Mutating a minibinder against a ribosomal protein acetyltransferase

A tryptophan on a strand lies at the heart of this site, with other aromatic and several acidic side chains nearby. The target is [ribosomal protein bS18]-alanine N-acetyltransferase from Erysipelotrichales, and the binder is a helical protein of 70 residues. Every structure and binding effect here is computed, and however plausible, none has been measured.

Target sequence: MLIRKMELEDIDAVVAMEHELFTSPWSKEDLVYEITKNTFSTILVLEIEKEIVGYIGMWNLGDQTQITTLGVAKKHQGHGYSKVLMNKCIEISSYLGYDNINLEVRVSNQRAINLYQSCGFKIVAVRKDYYQDTHEDAYLMIREMEEKSCH

Starting binder: DDDVDGALISAFFRYKNNERYLNRFIRQLIRHGRENPGLRARLIELIRTGRPELKKIDPDLLRQLEELVQ

The predicted pose of the binder on its target:
């Protein structure tokens, strides 16, 4: 099991997972921008036996981390890989000395909300009509950096 | 700070067309612009050149952005 920065060779695998998992996936061009040009962005991949099974994207904004995406291929779900990726994000944010990690998640996405709560995130606000594709609300969830990991 | 300001401005041109991340990005841009006069000044200049691609933006965020750049 290896967690490492996403490289250009990973693009096709991550694009495929984005289309599998999200209604508004990142394009190949978006991912190239995030890993080659966006200096506040980091995308990590989880590699098992030379297969990319999941990824986490984050923005490191000087005082906080914002999680931008978290994906695990459907055939690899149910093995705790999302928590492995979340714990790595928490470790990086702790190393950077940031105040918190935050994210926004669809209110209907109970599975993701449960995961984030198990990682010490709490719902702190509702963003009404946040997602333009569905007009769904978002929860703003924040983890204060006094917690060290998920469990 | 100038490197962060440049990165945020450059990312604006990328995220203005990204429906999934536009609102997340604009919220961070507003927060940083409120605390960083240099970034705010660059945003004022940017907005004056027209931004029709922002019409998918959350209306409340658009209002906050307009208040920031007044």
């Amino acid at each position: 099991m290896l967690i490492r920065k996403m490289e250009l060779e990973d693009i096709d695998a991550v694009v495929a997972m984005e289309h599998e998992l999200f209604t508004s996936p990142w394009s190949k061009e978006d991912l190239v921008y995030e890993i080659t040009k966006n200096t506040f962005s980091t995308i990590l991949v989880l590699e098992i036996e030379k297969e990319i099974v999941g990824y986490i994207g984050m923005w490191n904004l000087g005082d906080q981390t914002q999680i931008t995406t978290l994906g695990v291929a459907k055939k690899h779900q149910g093995h705790g890989y999302s928590k492995v990726l979340m714990n790595k994000c928490i470790e990086i944010s702790s190393y950077l000395g940031y105040d918190n990690i935050n994210l926004e998640v669809r209110v209907s996405n109970q599975r993701a909300i449960n995961l984030y709560q198990s990682c010490g995130f709490k719902i702190v606000a509702v963003r009404k009509d946040y997602y333009q594709d569905t007009h769904e609300d978002a929860y703003l969830m924040i983890r204060e950096m006094e917690e060290k990991s998920c469990h | 700070d100038d490197d962060v300001d440049g990165a945020l401005i450059s990312a604006f041109f990328r995220y203005k067309n990204n429906e999934r991340y536009l609102n997340r990005f604009i919220r961070q841009l507003i927060r940083h612009g409120r605390e960083n006069p240099g970034l705010r000044a660059r945003l004022i200049e940017l907005i004056r050149t027209g931004r029709p691609e922002l019409k998918k933006i959350d209306p409340d965020l658009l209002r906050q952005l307009e208040e920031l750049v007044q």

Each trial mutates the template, meaning the best design so far. Residues belong to the binder unless marked as the target's.

Trial 1. What does N18Y+N23W+R31N do? N18 grazes target D30, N23 grazes target Y130 and Q132, and R31 forms a salt bridge with target D63 while resting on target Q64.

Prediction: Binding is greatly diminished, and no reliable pose emerges. Added bulk or the missing salt bridge could be responsible. The starting design remains the template.

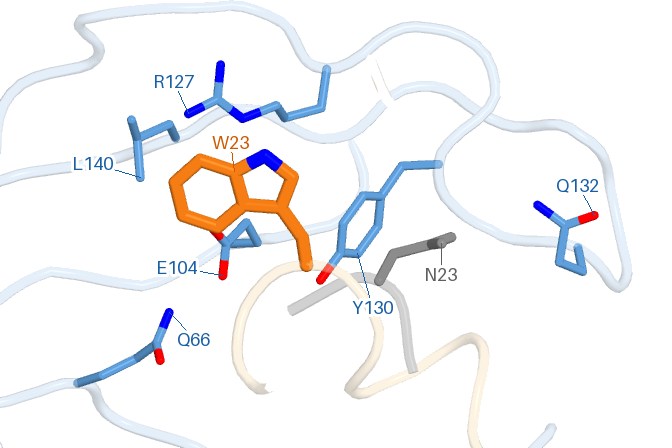
N23W near target Y130 and Q132, with the old side chain in gray, the new one in orange and target residues in blue. Dashes in these pictures mark polar contacts in a single prediction; the discussion ignores those that don't recur across predictions.

Trial 2. How does E19T fare? E19, early in the second helix, has no lasting contact with the target.

Prediction: The mutation is predicted to diminish binding and is dropped. The pose becomes uncertain, which the contacts do not explain.

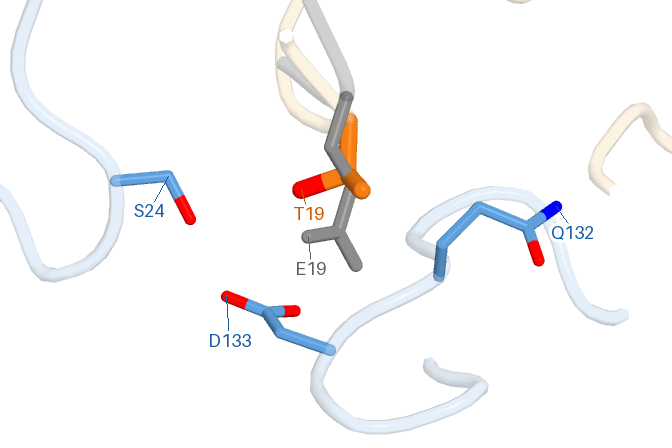
E19T near target S24, Q132 and D133.

Trial 3. What follows from Y21A+F25I+R27E? In the second helix, Y21 touches target W26 and T68, F25 lies on target W59, and R27 pairs with target E104 but sits near the like-charged target R127.

Prediction: A large boost in binding makes this the template. A21 and I25 both meet target W59, while E27 pairs with target R127 and now neighbors a like charge in target E104. Y15 shifts from target W59 toward target W26, D30 and Y33. Smaller side chains may seat the helix better, though no mutation can be credited alone.

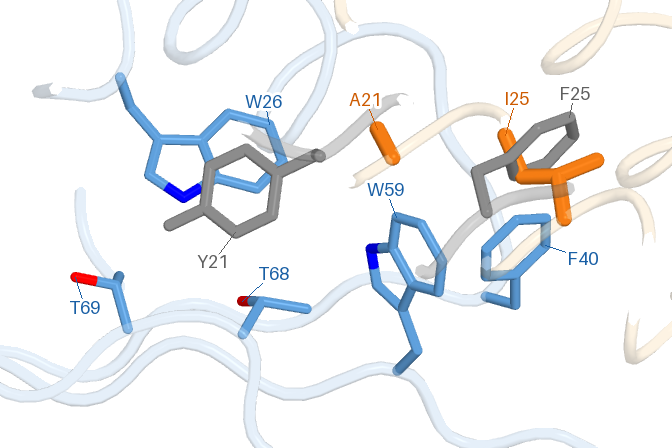
Y21A and F25I among target W26, F40, W59 and T68.

Trial 4. What about A7G+L8P+A21T+R24E? A7 and L8 rest on target F40, and A21 on target W59. R24 lies against target W59 and Q66 and pairs with target E104.

Prediction: Binding falls sharply, with no dependable pose, so the template stays. Glycine and proline may unsettle the first helix, and E24 could repel target E104.

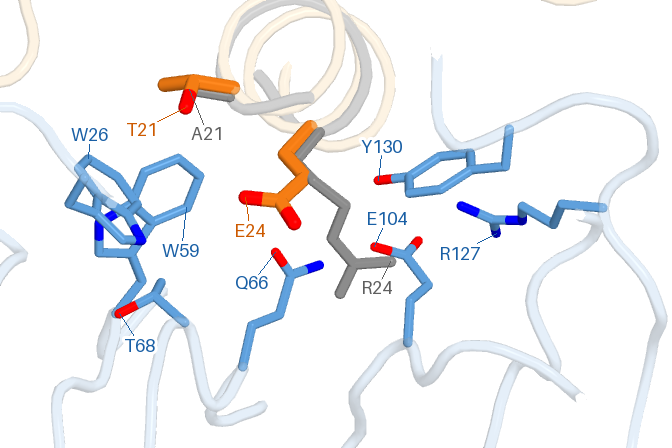
R24E and A21T, overlaid on the template's pose, near target W59, Q66 and E104.

Trial 5. How does N18H+R31H+H32L compare? N18 hydrogen-bonds to target D30, R31 meets target D63 and Q64, and H32 brushes target L61 and D63.

Prediction: The set diminishes binding and is discarded. H18 moves onto target W26, L32 finds no stable partner, and V4 leaves target L61. H31 offers target D63 a hydrogen bond, perhaps a poor substitute for the salt bridge.

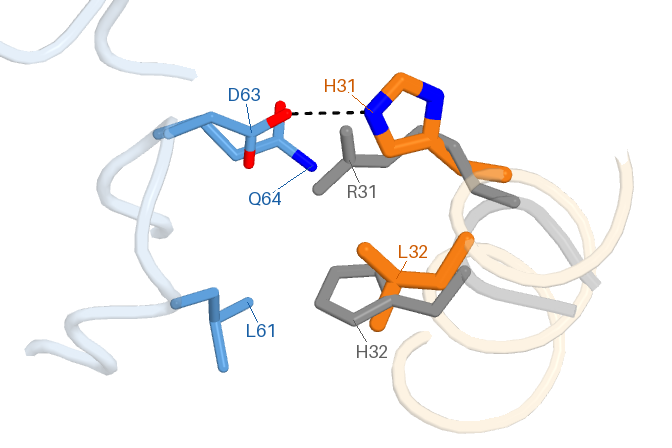
R31H and H32L near target L61, D63 and Q64.

Trial 6. What is the effect of A11Q+R14G+E27L? A11 sits on target F40. R14 binds the backbone of target E29, pairs with target D30 and leans on target Y33, while E27 pairs with target R127.

Prediction: Modelled binding is greatly diminished and the pose is unresolved, leaving the template unchanged. Glutamine may crowd target F40, and the other mutations remove salt bridges.

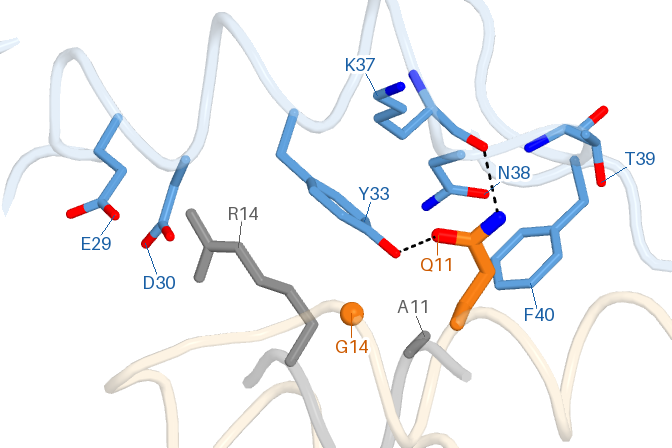
A11Q and R14G near target D30, Y33 and F40.

Trial 7. What does V4L do? V4, early in the first helix, touches target L61.

Prediction: It is predicted to boost binding and enters the template. L4 reaches target F40 as well as L61, so the longer side chain probably covers more of this nonpolar patch.

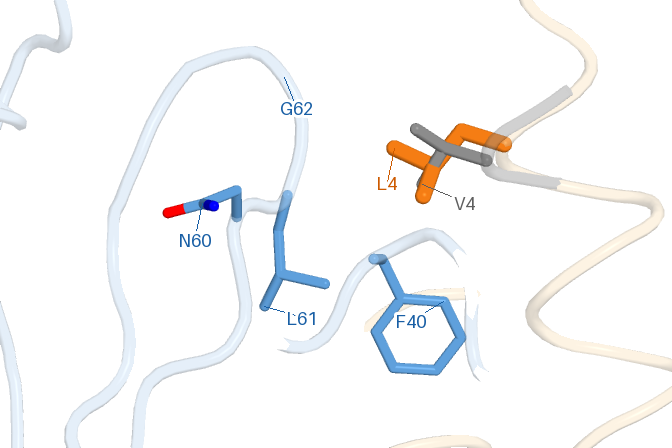
V4L beside target F40 and L61.

Trial 8. How does R20P fare? R20 hydrogen-bonds to the backbone of target S24 and lies against target Y130 and Y131.

Prediction: Binding is essentially unchanged, and R20 stays. P20 retains only target Y130, suggesting that the other contacts add little. Proline is often tolerated in a helix's first turn.

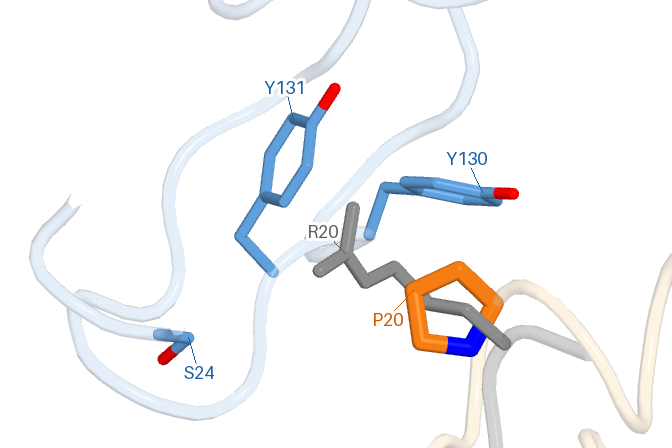
R20P near target S24, Y130 and Y131.

Trial 9. What comes of N18D+E19K+R31A? N18 and E19 hydrogen-bond to target D30 and Q132 respectively, and R31 pairs with target D63.

Prediction: These mutations strongly diminish binding and are not kept. D18 puts a negative charge beside target D30, K19 merely rests on target Q132, and A31 loses touch. A21 also leaves target W59. Repulsion and the lost salt bridge are plausible causes.

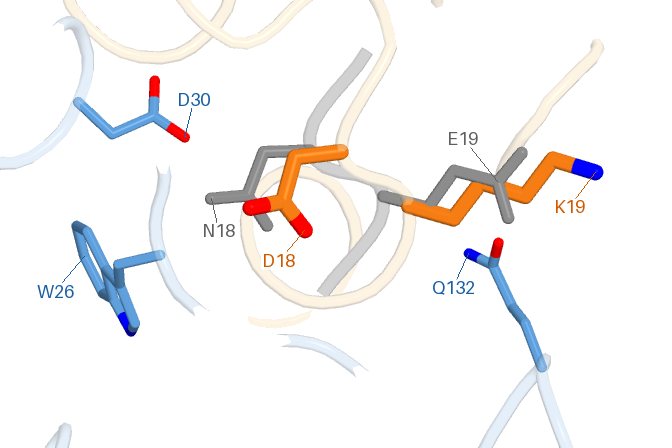
N18D and E19K near target W26, D30 and Q132.

Trial 10. What happens with A21Y, which restores the original tyrosine? A21 rests on target W59.

Prediction: Binding holds about level, and A21 stays. Y21 touches target W26 and W59 and hydrogen-bonds to target W26 and the target T68 backbone, but N18 and R20 lose hydrogen bonds. The changes may cancel, and Y21A alone seems unlikely to explain trial 3.

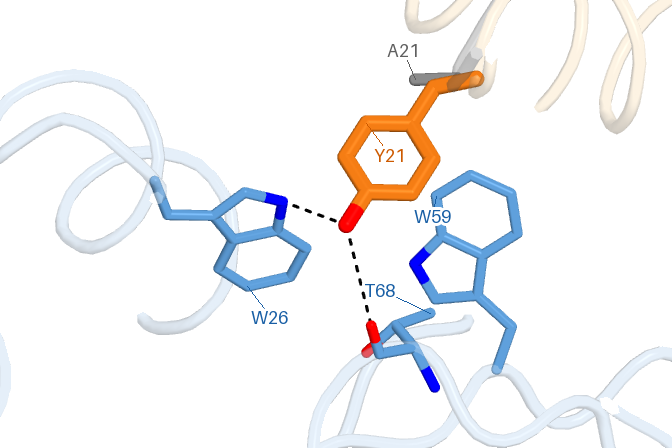
A21Y among target W26, W59 and T68.

Trial 11. How does A11E+R14M+I25L+Q28R compare? A11 touches target Y33 and F40, R14 meets target E29, D30 and Y33, and I25 lies on target W59. Q28 rests on target L61 and hydrogen-bonds to target Q64.

Prediction: Binding is severely diminished, without a credible pose, and the template stands. A charge against the aromatic rings at position 11 is one suspect among several.

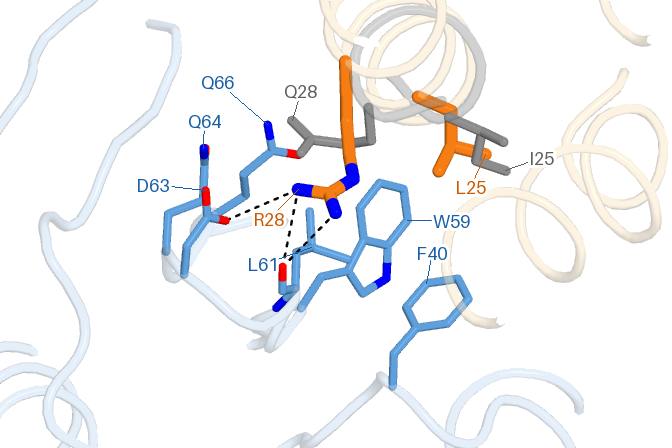
Q28R and I25L near target W59, L61 and Q64.

Trial 12. What does R14D+Y15F+Q28D do? R14 pairs with target D30, and Q28 meets target L61 and Q64. Y15, in the loop between the first two helices, nestles against target W26, D30 and Y33 and hydrogen-bonds to target E34 and N38.

Prediction: The combination is predicted to diminish binding and is set aside. D14 and D28 hydrogen-bond to target Y33 and Q66 respectively. F15 stays in place but lacks the hydroxyl for tyrosine's hydrogen bonds. That loss may matter, as may extra negative charge facing an acidic surface.

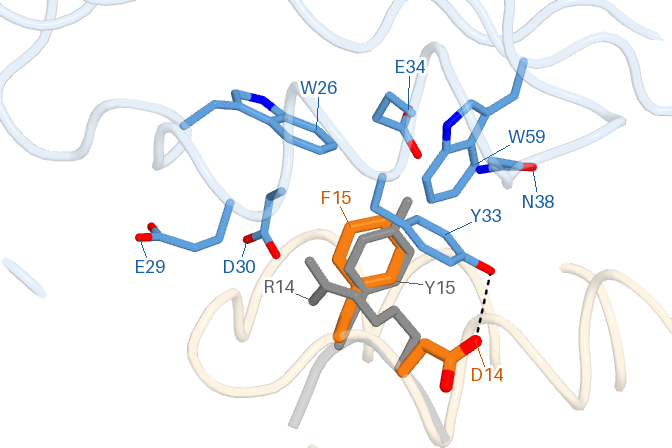
Y15F and R14D near target D30, Y33, E34 and N38.

Trial 13. What about A7L+L8I+Y15F+E19H? A7 and L8 touch target F40, Y15 hydrogen-bonds to target E34 and N38, and E19 does so to target Q132.

Prediction: A steep drop in binding leaves the template as it is. L7 and I8 still meet target F40, and I8 adds target L61, but F15 and H19 touch the target without hydrogen-bonding. The added nonpolar contact apparently fails to compensate.

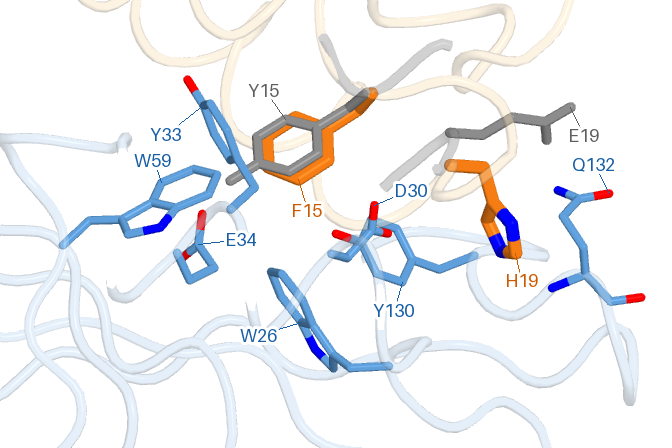
Y15F and E19H near target Y33, E34, W59 and Q132.

Trial 14. What follows from R20P+R24I+Q28A? R20 meets target S24, Y130 and Y131. R24 lies on target W59 and Q66 and pairs with target E104, while Q28 meets target L61 and Q64.

Prediction: Together they boost binding and form the new template. P20 keeps target Y130, I24 keeps target W59 and Q66, and A28 keeps target L61. Y15 gains target W59, R31 gains target Q64, and H32 hydrogen-bonds to the target L61 backbone. Since R20P alone was neutral, the compact nonpolar residues at 24 and 28 may be allowing a closer fit.

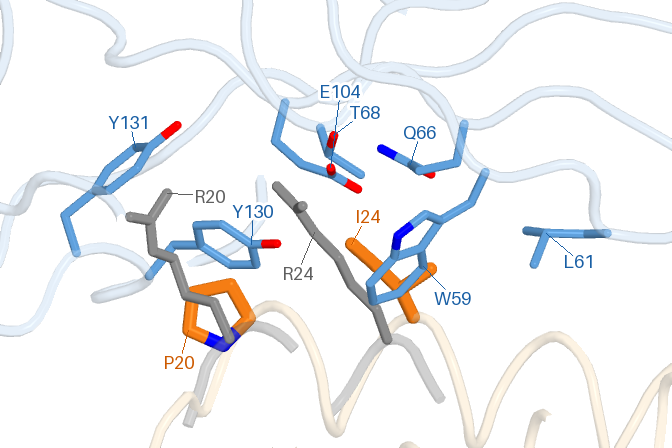
R24I and R20P near target W59, Q66, E104 and Y130.

Trial 15. How does D1N+L8F+A11L fare? D1 has no regular partner, while L8 and A11 lie against target F40.

Prediction: Binding is greatly diminished, no convincing pose appears, and the set is dropped. The larger side chains probably overfill the space around target F40.

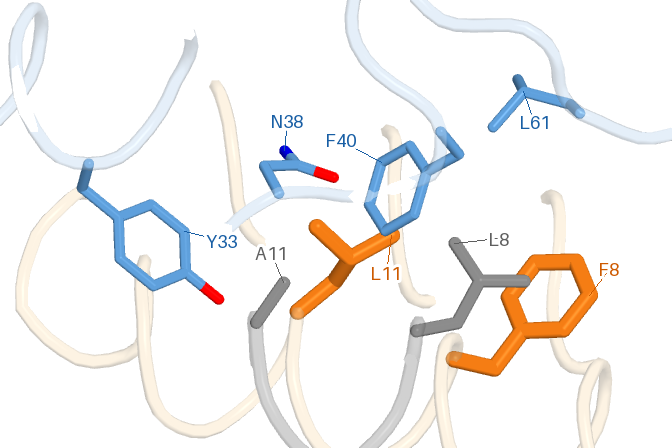
A11L and L8F, overlaid on the template's pose, near target Y33, F40 and L61.

Trial 16. What is the effect of D3A+R14V+E19T+E35K? D3 and E35 make no persistent target contact. R14 meets target E29, D30 and Y33, and E19 hydrogen-bonds to target Q132.

Prediction: The set is predicted to boost binding and becomes the template. V14 keeps target Y33, T19 rests on target Q132, and Y15 regains its hydrogen bond to target N38. A3 and K35 remain clear of the target, though a less negative binder may suit this acidic site. E19T was unfavorable alone in trial 2, so either its effect depends on context or the other mutations outweigh it.

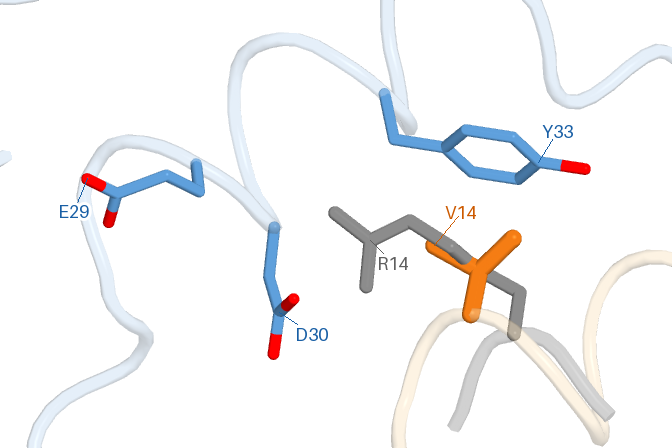
R14V near target E29, D30 and Y33.

Trial 17. What comes of I25D+E27Q+A28R? I25 lies on target W59, E27 pairs with target R127, and A28 touches target L61.

Prediction: Computed binding falls steeply and the pose is undetermined, so the template holds. Burying aspartate against tryptophan is likely costly, and arginine may crowd target L61.

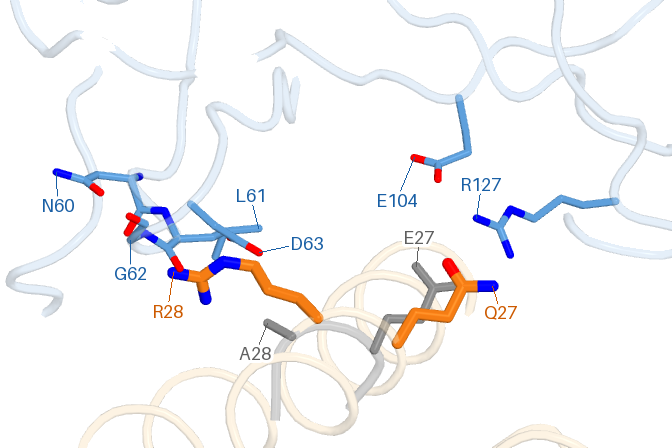
A28R and E27Q, overlaid on the template's pose, near target L61, E104 and R127.

Trial 18. What does the charge reversal E27K do? E27 pairs with target R127 while lying near the like-charged target E104.

Prediction: Binding is about the same, and E27 stays. K27 pairs with target E104 and hydrogen-bonds to target Q66 and N102, but now neighbors the positive target R127. Either charge seems to get both attraction and repulsion here.

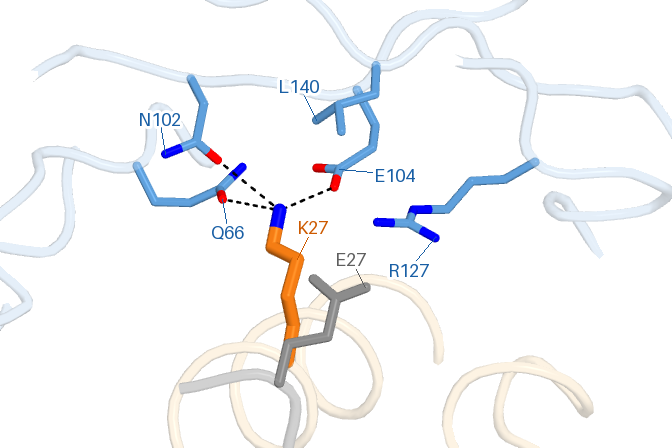
E27K among target Q66, N102, E104 and R127.

The best design is the template from trial 16, which combines the mutations of trials 3, 7, 14 and 16. It is predicted to bind far better than the start, with a confidently modelled interface.

Final binder: DDALDGALISAFFVYKNNTPALNIIIEALIRHGRKNPGLRARLIELIRTGRPELKKIDPDLLRQLEELVQ

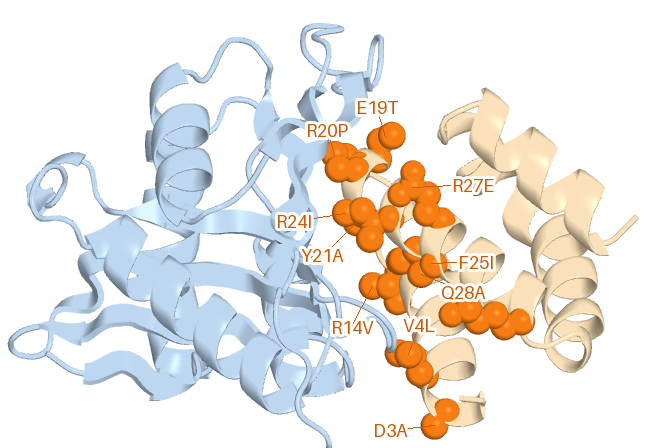
The final complex, with the target pale blue, the binder pale orange and side chains that differ from the start as orange spheres.

The predictions favor a compact nonpolar face over target F40, W59 and L61. Leucine at position 4, the only improvement isolated by a single mutation, spans target F40 and L61, with A7, L8 and A11 completing the cover of target F40. I24 and I25 suit target W59, position 21 accepts alanine or tyrosine, and A28 fits against target L61. V14 suffices at target Y33, and P20 at target Y130.

The favored polar anchors are Y15, hydrogen-bonding to target E34 and N38, and R31, paired with target D63. Every variant replacing either fares worse, although each carries other mutations too. Position 27 accepts glutamate or lysine between target E104 and R127. With the same caution about combined mutations, the predictions argue against larger residues at 11, glycine or proline within the first helix, charge at 25 or 28, and acidic side chains facing target D30.